Researcher: The target is an Rrf2 family transcriptional regulator from an unclassified Elusimicrobiota bacterium.
Target sequence: MKITALQEYGMRCLLQLAEREGTKPIQIRTIAEKEGLSADYVGKILMRLRRYGFVKSVRGLNGGYVLSRIPEKISVGEALMSLSEKPVQLKHLKRDLCAQFPGNLKECVHLRACNVRKIWSIIILQVYGNLNRIPLSTLLGDETLVQSNLSEIFSSGNPAAAAPVPAAPPSRGALS
Starting binder sequence: GKEYVLFIEIEGQRFPLEVDEDDEVDEDELFDFLYMVAFVAVNIDNGGKPLSKEQLERAKELAKEELEKMLKEIEAIR

Co-folded model of the target and the binder:
Amino acid sequence: MKITALQEYGMRCLLQLAEREGTKPIQIRTIAEKEGLSADYVGKILMRLRRYGFVKSVRGLNGGYVLSRIPEKISVGEALMSLSEKPVQLKHLKRDLCAQFPGNLKECVHLRACNVRKIWSIIILQVYGNLNRIPLSTLLGDETLVQSNLSEIFSSGNPAAAAPVPAAPPSRGALS
Amino acid sequence: GKEYVLFIEIEGQRFPLEVDEDDEVDEDELFDFLYMVAFVAVNIDNGGKPLSKEQLERAKELAKEELEKMLKEIEAIR
Repeated sequence: MKITALQEYGMRCLLQLAEREGTKPIQIRTIAEKEGLSADYVGKILMRLRRYGFVKSVRGLNGGYVLSRIPEKISVGEALMSLSEKPVQLKHLKRDLCAQFPGNLKECVHLRACNVRKIWSIIILQVYGNLNRIPLSTLLGDETLVQSNLSEIFSSGNPAAAAPVPAAPPSRGALS
Repeated sequence: GKEYVLFIEIEGQRFPLEVDEDDEVDEDELFDFLYMVAFVAVNIDNGGKPLSKEQLERAKELAKEELEKMLKEIEAIR
């Protein structure tokens, strides 16, 4: 599994939004300056985050972007999965993991039934499933506090000991 | 057609799923994926230990519940 530029910079943009005092909107230019990224690239990241229901735009003179949920209700796993360059698609549920392997001459000969795909699916889902235990708010603060919070989430051996991330309402294209 | 993002929500786990308004729904494939999500969620809650028969049945029930929810959401975007 490889962390992509979209996942890296997308998480940094989310954290900028999460660190805002109150719910004051932040402009693309401000995020770009703070993260050392181009404004065009931050704009593309925010459009993807908006499509996936993590941010919303606020129009007007004091406008910009805000989180659509408080950081305690956004999980790291859902954010990283949403920032994946190969999203899970309804029409390709059996193919999506296999499509990243370029060695096949054409379509995979096991497309209809593949036991190896089950192993990869479980691995991928286990990684993101464990990251879903980490609220975005856990990544706020100084490095020592972040390390302590992460250690607590993973040190118990019981995922229920971590604060669960509550479900958000379904995100439809109507929010775009 | 137009693309939407829906979220699979099982046992506090939230996973995005891209849906095109023109997609045909293969309910068996969707259930199989939701069952894998539910299985993993129950396994994580169980500390990674092997699941009992009761826990496997619970994962199936969670997947069935989420399937019904997802089918309604998919129909609503059409």
Everything we discuss, shapes and changes in binding alike, is computed; nothing here has been measured.

Researcher: Start with L17I, on the binder's second strand. Should it go into the affinity-maturation round?

Modeller: Optional; predicted binding seems unaffected. Leu17 lies against Val88, Gln89 and Leu90 of the target, and Ile17 covers the same three residues. Both side chains are aliphatic and similar in size, which probably explains the tie. Nearby, the binder's Glu29 gains a contact with Leu93 and a hydrogen bond to the backbone of Lys94, with no visible benefit. The template stays as it is.

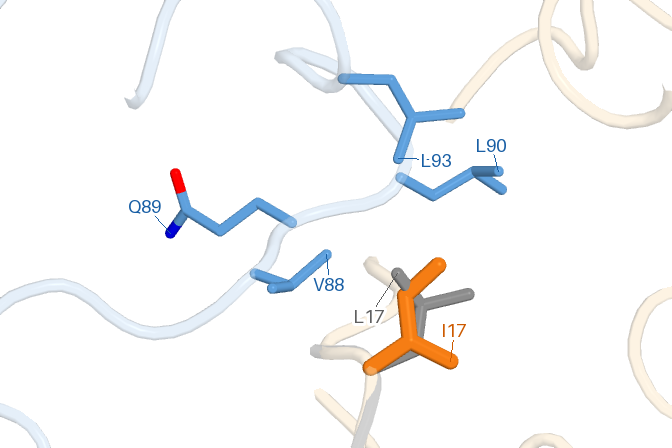
L17I, with the old side chain in gray, the new one in orange and the target's Val88, Gln89, Leu90 and Leu93 in blue. In every panel, a dashed line is a polar contact in that particular model; the description keeps to bonds found in a majority of the models.

Researcher: Next is Y4R, on the first strand. What consequence does it have for the binding of the binder to the target?

Modeller: None that the predictions can see; binding is about unchanged. Tyr4 only grazes the target's Arg51, and Arg4 makes no lasting contact at all. With so little resting on this side chain, there is probably little to lose. Elsewhere, the binder's Phe15 gives up Tyr128 while Glu29 picks up Leu93. The template is kept.

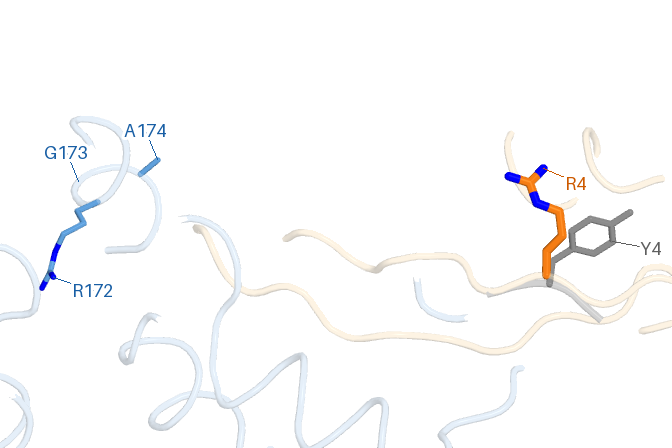
Y4R, with the target's Arg172, Gly173 and Ala174.

Researcher: Now P16Q, on the second strand. Does it leave the binder binding the target better or worse than the template?

Modeller: Neither; predicted binding looks about equal. Pro16 touches Tyr52, Met81 and Ser82 of the target. Gln16 keeps all three and adds hydrogen bonds to the backbone of Glu78 and Ser82. A polar side chain can make such bonds where proline's cannot, yet they bring no predicted gain, and the contacts don't say why. The template is unchanged.

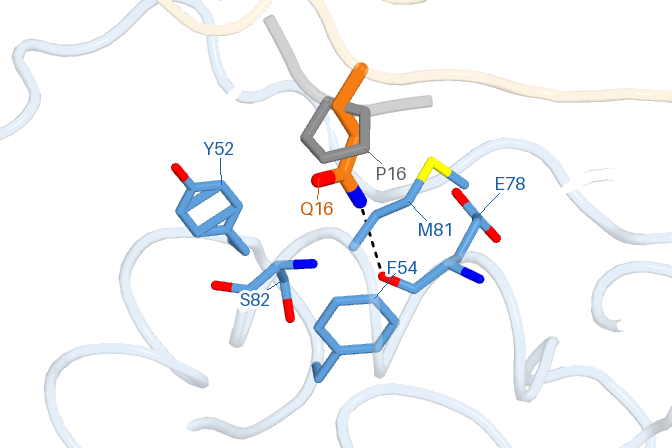
P16Q, with the target's Tyr52, Phe54, Glu78, Met81 and Ser82.

Researcher: Take F33Y, on the first helix. How does it alter the way the binder recognises the target?

Modeller: Recognition improves, according to the prediction. Phe33 sits against Val88 and Leu93 of the target; Tyr33 holds both and also reaches Leu125. Tyrosine keeps the aromatic ring and adds a hydroxyl, so the likeliest reason for the gain is a slightly larger side chain covering more of the same nonpolar patch. F33Y joins the template.

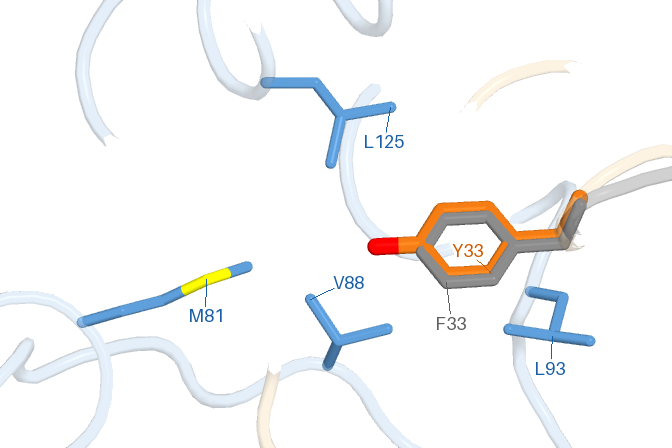
F33Y, with the target's Met81, Val88, Leu93 and Leu125.

Researcher: With Tyr33 in place, consider D28E, near the start of the same helix. Is it a neutral change as far as binding goes?

Modeller: Yes, neutral by prediction. Neither Asp28 nor Glu28 makes a lasting contact with the target, and the negative charge is the same. The mutation only lengthens an acidic side chain that sits away from the interface, which fits the lack of effect. The template carries on without it.

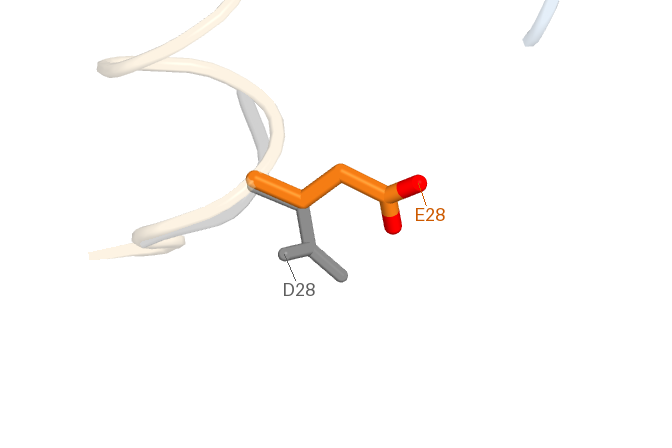
D28E, where no target residue is close enough to be drawn.

Researcher: The next variant combines E3L on the first strand with Y33W and V40P on the first helix. Is it an upgrade over the template for binding?

Modeller: No, it's a downgrade, and a large one in the predictions. In the template, Glu3 forms a salt bridge with the target's Arg51, Tyr33 covers Val88, Leu93 and Leu125, and Val40 touches Leu125 and Gln126. The variant has no placement reliable enough to read new contacts from. E3L does remove a charge that pairs with Arg51, and proline is a poor fit inside a helix, so either is a reasonable suspect. With three mutations made together, though, the blame can't be divided. The template stands.

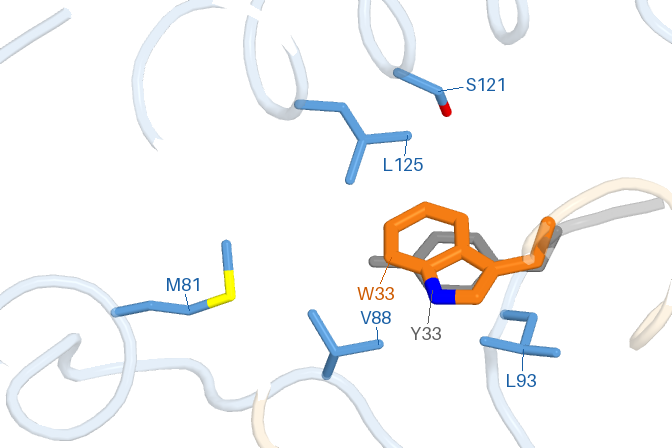
Y33W, with the target's Met81, Val88, Leu93, Ser121 and Leu125.

Researcher: What about L30D, on the first helix? Should it go into the affinity-maturation round?

Modeller: No; it seems to undermine binding badly, as modelled. Leu30 rests on the target's Leu90. Asp30 leaves the complex without a trustworthy placement, so its own contacts can't be described. The probable reason is plain: a charged side chain replaces a nonpolar one where the neighbour is a leucine. The template keeps Leu30.

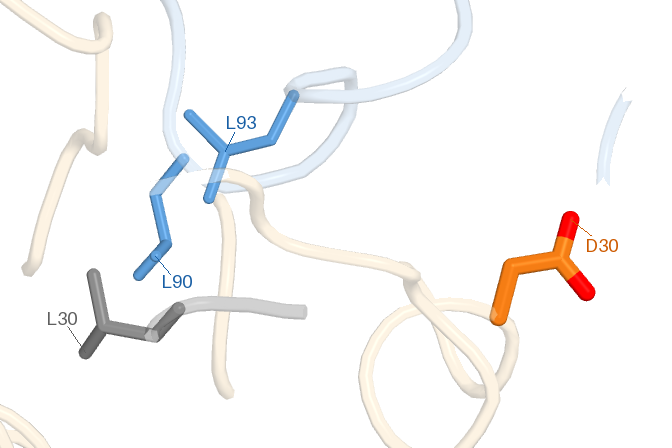
L30D, laid onto the earlier design's pose, with the target's Leu90 and Leu93.

Researcher: Same position, different chemistry: L30F. What consequence does that have for the binding of the binder to the target?

Modeller: None to speak of; predicted binding is about the same. Phe30 contacts Leu90, just as Leu30 does. Both side chains are nonpolar, and that shared character seems to matter more here than whether the group is aromatic. The template is left alone.

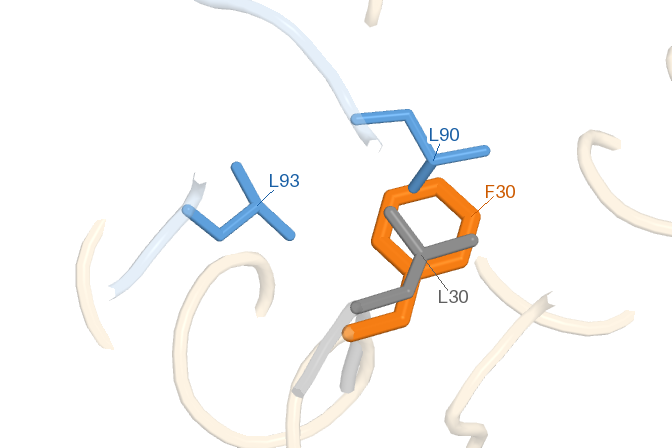
L30F, with the target's Leu90 and Leu93.

Researcher: Move to the second helix, with I74F. Does the binder bind the target better or worse than the template?

Modeller: Neither; the two look about equal in the predictions. Ile74 has only a slight touch on the target's Leu90, and so does Phe74. The larger aromatic group finds nothing new to hold, which probably explains the level result. The template does not change.

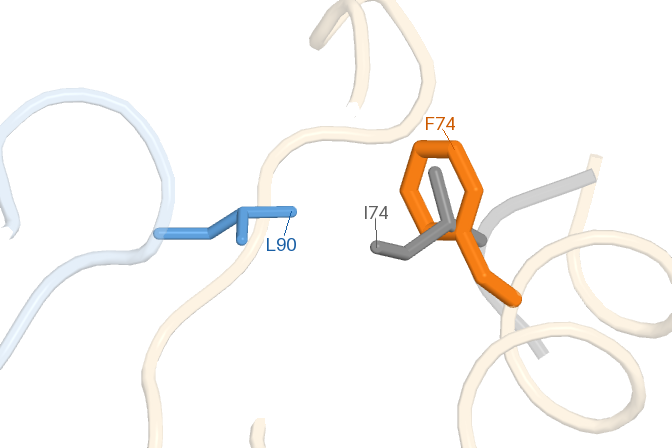
I74F, with the target's Leu90.

Researcher: Back to the first strand for V5T. How does it alter the way the binder recognises the target?

Modeller: Recognition worsens in the prediction. Val5 lies against Arg51 and Tyr52 of the target, while Thr5 keeps only Tyr52. Other contacts go as well: the binder's Phe15 loses Gly129, and Glu18 loses a hydrogen bond to Gln89. Threonine is close to valine in size but more polar, so a nonpolar side chain may simply suit this spot better. The template retains Val5.

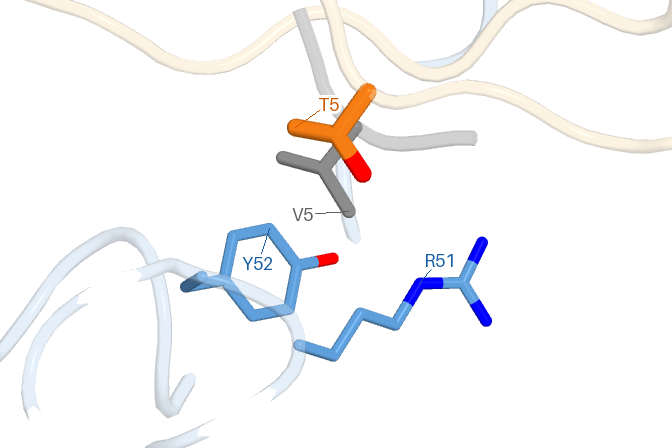
V5T, with the target's Arg51 and Tyr52.

Researcher: Another variant changes that position too: V5A, together with M36F and V37I on the first helix. Is it neutral as far as binding goes?

Modeller: No, it's detrimental by prediction. Ala5 still touches Arg51 and Tyr52. Met36 sits on Lys118 and Ser121 of the target; Phe36 keeps Ser121, drops Lys118 and turns up against Ile122 and Leu125. Ile37 holds Leu125 as Val37 does. Phe15 and Glu18 lose the same contacts as in V5T, and Ile44 lets go of Arg133. Alanine's smaller side chain could contribute, but the three mutations aren't separated, so the cause stays open. None is carried forward.

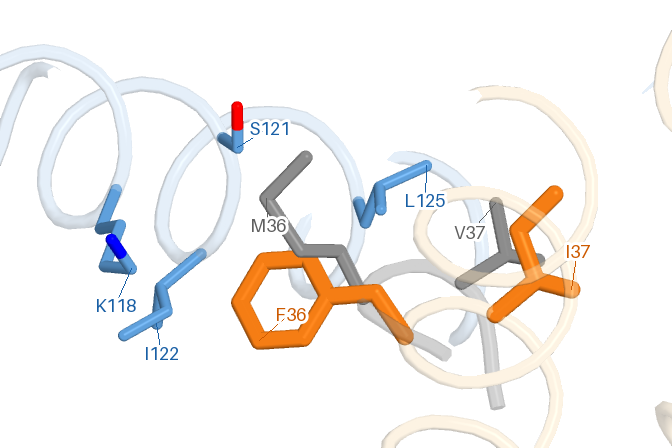
M36F and V37I, with the target's Lys118, Ser121, Ile122 and Leu125.

Researcher: Three more on the first helix: E29A, M36N and D45N. Is this variant an upgrade over the template for binding?

Modeller: Yes, it's a predicted upgrade. Glu29 leans on the target's Lys94, whereas Ala29 has only a faint touch on Leu93. Asn36 replaces Met36's contacts with hydrogen bonds to Lys118 and Ser121, and also meets Ile122. Position 45 has no lasting contact before or after. The new bonds make M36N a plausible contributor, since a polar side chain suits polar neighbours, but no variant isolates it. All three mutations enter the template.

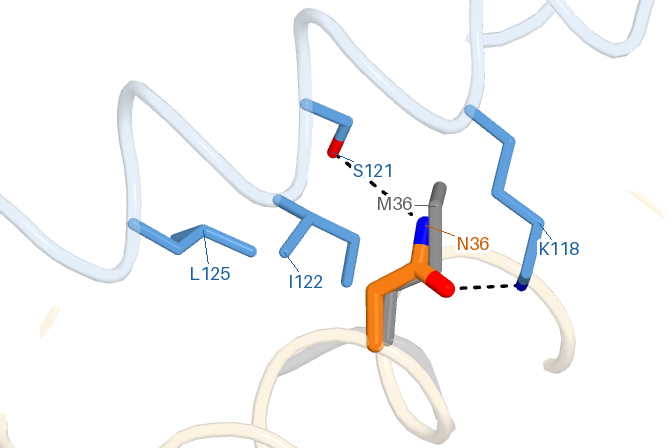
M36N, with the target's Lys118, Ser121, Ile122 and Leu125.

Researcher: On that new template, try F7W, on the first strand. Should it go into the affinity-maturation round?

Modeller: Yes; it seems to boost binding, as computed. Phe7 packs against Tyr52 and Phe54 of the target. Trp7 keeps both, extends to Glu78 and adds a hydrogen bond to the backbone of Tyr52. The binder's Pro16 loses Ser82 along the way. Tryptophan is larger than phenylalanine, still aromatic, and able to hydrogen bond, which probably accounts for the gain. F7W joins the template.

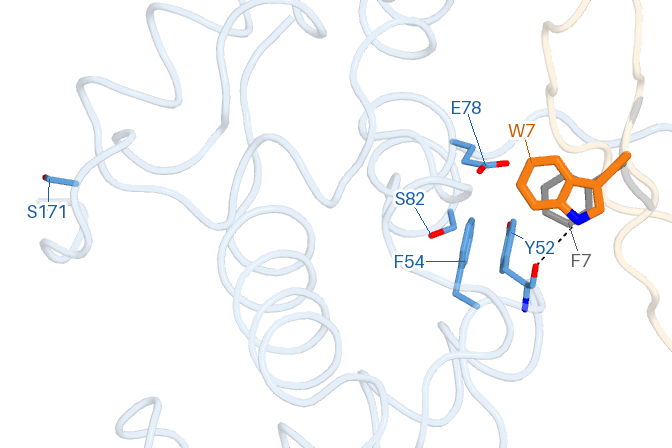
F7W, with the target's Tyr52, Phe54, Glu78, Ser82 and Ser171.

Researcher: Now Q13R, on the second strand. What consequence does it have for the binding of the binder to the target?

Modeller: Binding becomes much weaker in the prediction. Gln13 hydrogen bonds to the backbone of Gly129 and to Asn132, and packs against both residues. Arg13 keeps only the bond to Gly129's backbone. A longer, charged side chain seems a poor substitute for a compact, neutral one here, although the lost contacts alone may not explain so large a drop. The template holds on to Gln13.

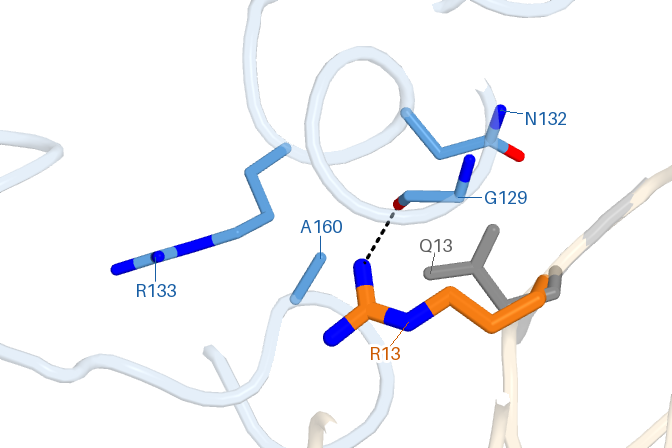
Q13R, with the target's Gly129, Asn132, Arg133 and Ala160.

Researcher: Still on the second strand, E18R. Does it leave the binder binding the target better or worse than the template?

Modeller: Worse, the predictions say. Glu18 has a salt bridge with the target's Arg51. Arg18 instead places a positive charge near both Arg48 and Arg51. The rest of its contacts survive: the hydrogen bond to Tyr52, the packing on Tyr52, Pro87 and Gln89, and the backbone pairing with Val88 and Leu90. That points to charge repulsion as the likely reason. The template keeps Glu18.

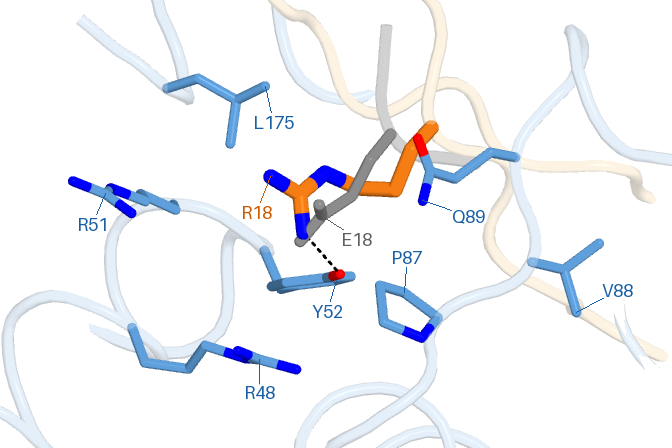
E18R, with the target's Arg48, Arg51, Tyr52, Pro87, Val88, Gln89 and Leu175.

Researcher: And the opposite swap, R14D, on the same strand. How does it alter the way the binder recognises the target?

Modeller: Recognition worsens, by prediction. Arg14 forms a salt bridge with the target's Glu78 and packs against it, despite having Arg69 close by with the same charge. Asp14 eases that clash but sets a negative charge beside Glu78. The binder's backbone hydrogen bond to Asn132 remains in place. Losing an attraction and gaining a repulsion probably explains the result. The template is unaltered.

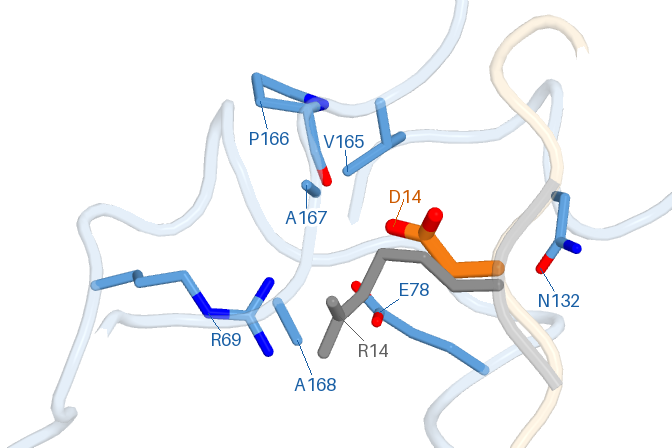
R14D, with the target's Arg69, Glu78, Asn132, Val165, Pro166, Ala167 and Ala168.

Researcher: Return to position 17, this time with L17M. Is it a neutral change as far as binding goes?

Modeller: Yes, neutral as far as the predictions show. Met17 keeps Leu17's contacts with Val88, Gln89 and Leu90 and adds Leu93. Meanwhile the binder's Asp23, Asp26 and Ala29 each lose a contact, which may offset the addition. Like isoleucine before it, methionine is nonpolar and fits without helping. The template retains Leu17.

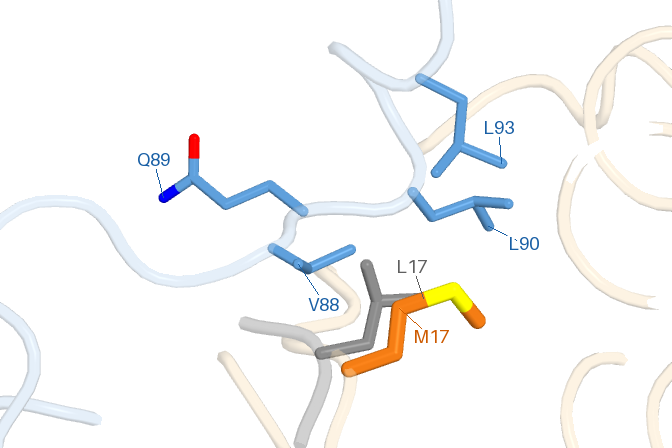
L17M, with the target's Val88, Gln89, Leu90 and Leu93.

Researcher: Position 16 again, with P16A. Is it an upgrade over the template for binding?

Modeller: No, it's a sideways move in the predictions. Pro16 touches Tyr52 and Met81 of the target; Ala16 keeps Tyr52 alone. The contact with Met81 therefore seems to count for little. The template remains the same.

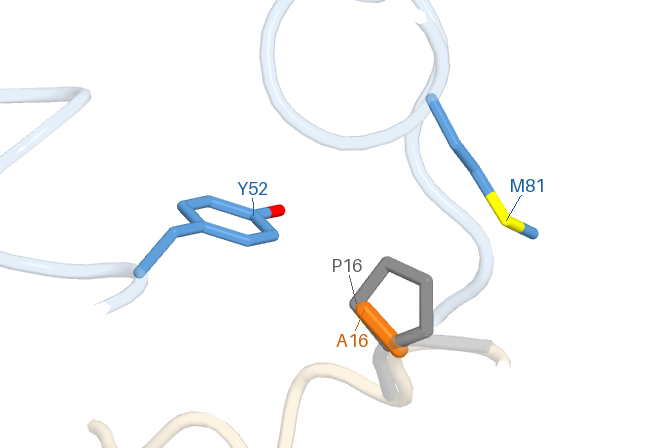
P16A, with the target's Tyr52 and Met81.

Researcher: Which design comes out on top overall, and how does it compare with the starting one?

Modeller: The best is the template as it now stands, carrying F7W, E29A, F33Y, M36N and D45N. It is predicted to bind far better than the starting design, and its modelled interface is confident.
Final binder sequence: GKEYVLWIEIEGQRFPLEVDEDDEVDEDALFDYLYNVAFVAVNINNGGKPLSKEQLERAKELAKEELEKMLKEIEAIR

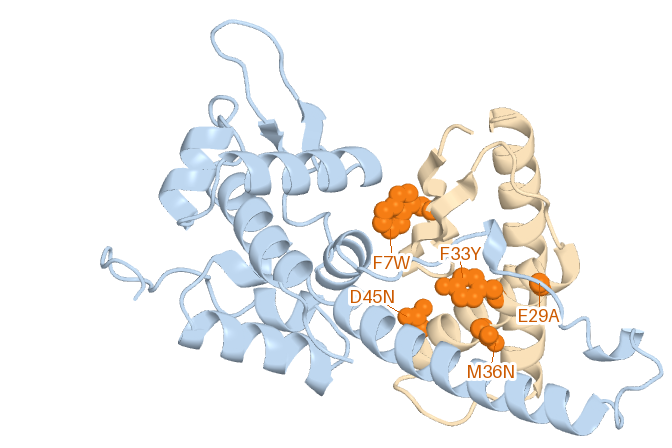
The whole final complex, target in pale blue and binder in pale orange, with the side chains that differ from the start as orange spheres.

Researcher: So what does this target want from a binder?

Modeller: The predictions favor a large aromatic at position 7, where tryptophan outdoes phenylalanine against Tyr52, Phe54 and Glu78. They favor tyrosine over phenylalanine at 33, facing Val88, Leu93 and Leu125. Positions 17 and 30 need nonpolar side chains for the surface around Leu90; several kinds serve, but an aspartate at 30 is very costly. Valine suits position 5 better than threonine, while alanine there was only tried alongside other changes.

Charge has to match. Position 18 wants an acid facing Arg51, and position 14 wants a base facing Glu78; reversing either is predicted to hurt. Glu3 also pairs with Arg51, though its own worth was never isolated. Position 13 favors a neutral, polar glutamine beside Gly129 and Asn132, not arginine. Asparagine at 36 looks promising near Lys118 and Ser121, but its benefit can't be separated from E29A and D45N.

Positions 4, 16, 28 and 74 tolerate the changes tried, so they offer freedom more than gain. What to avoid is a buried charge near Leu90, a positive charge added near Arg48 and Arg51, or a negative one beside Glu78. A proline within the first helix is a sensible thing to avoid too, though the predictions never test it alone.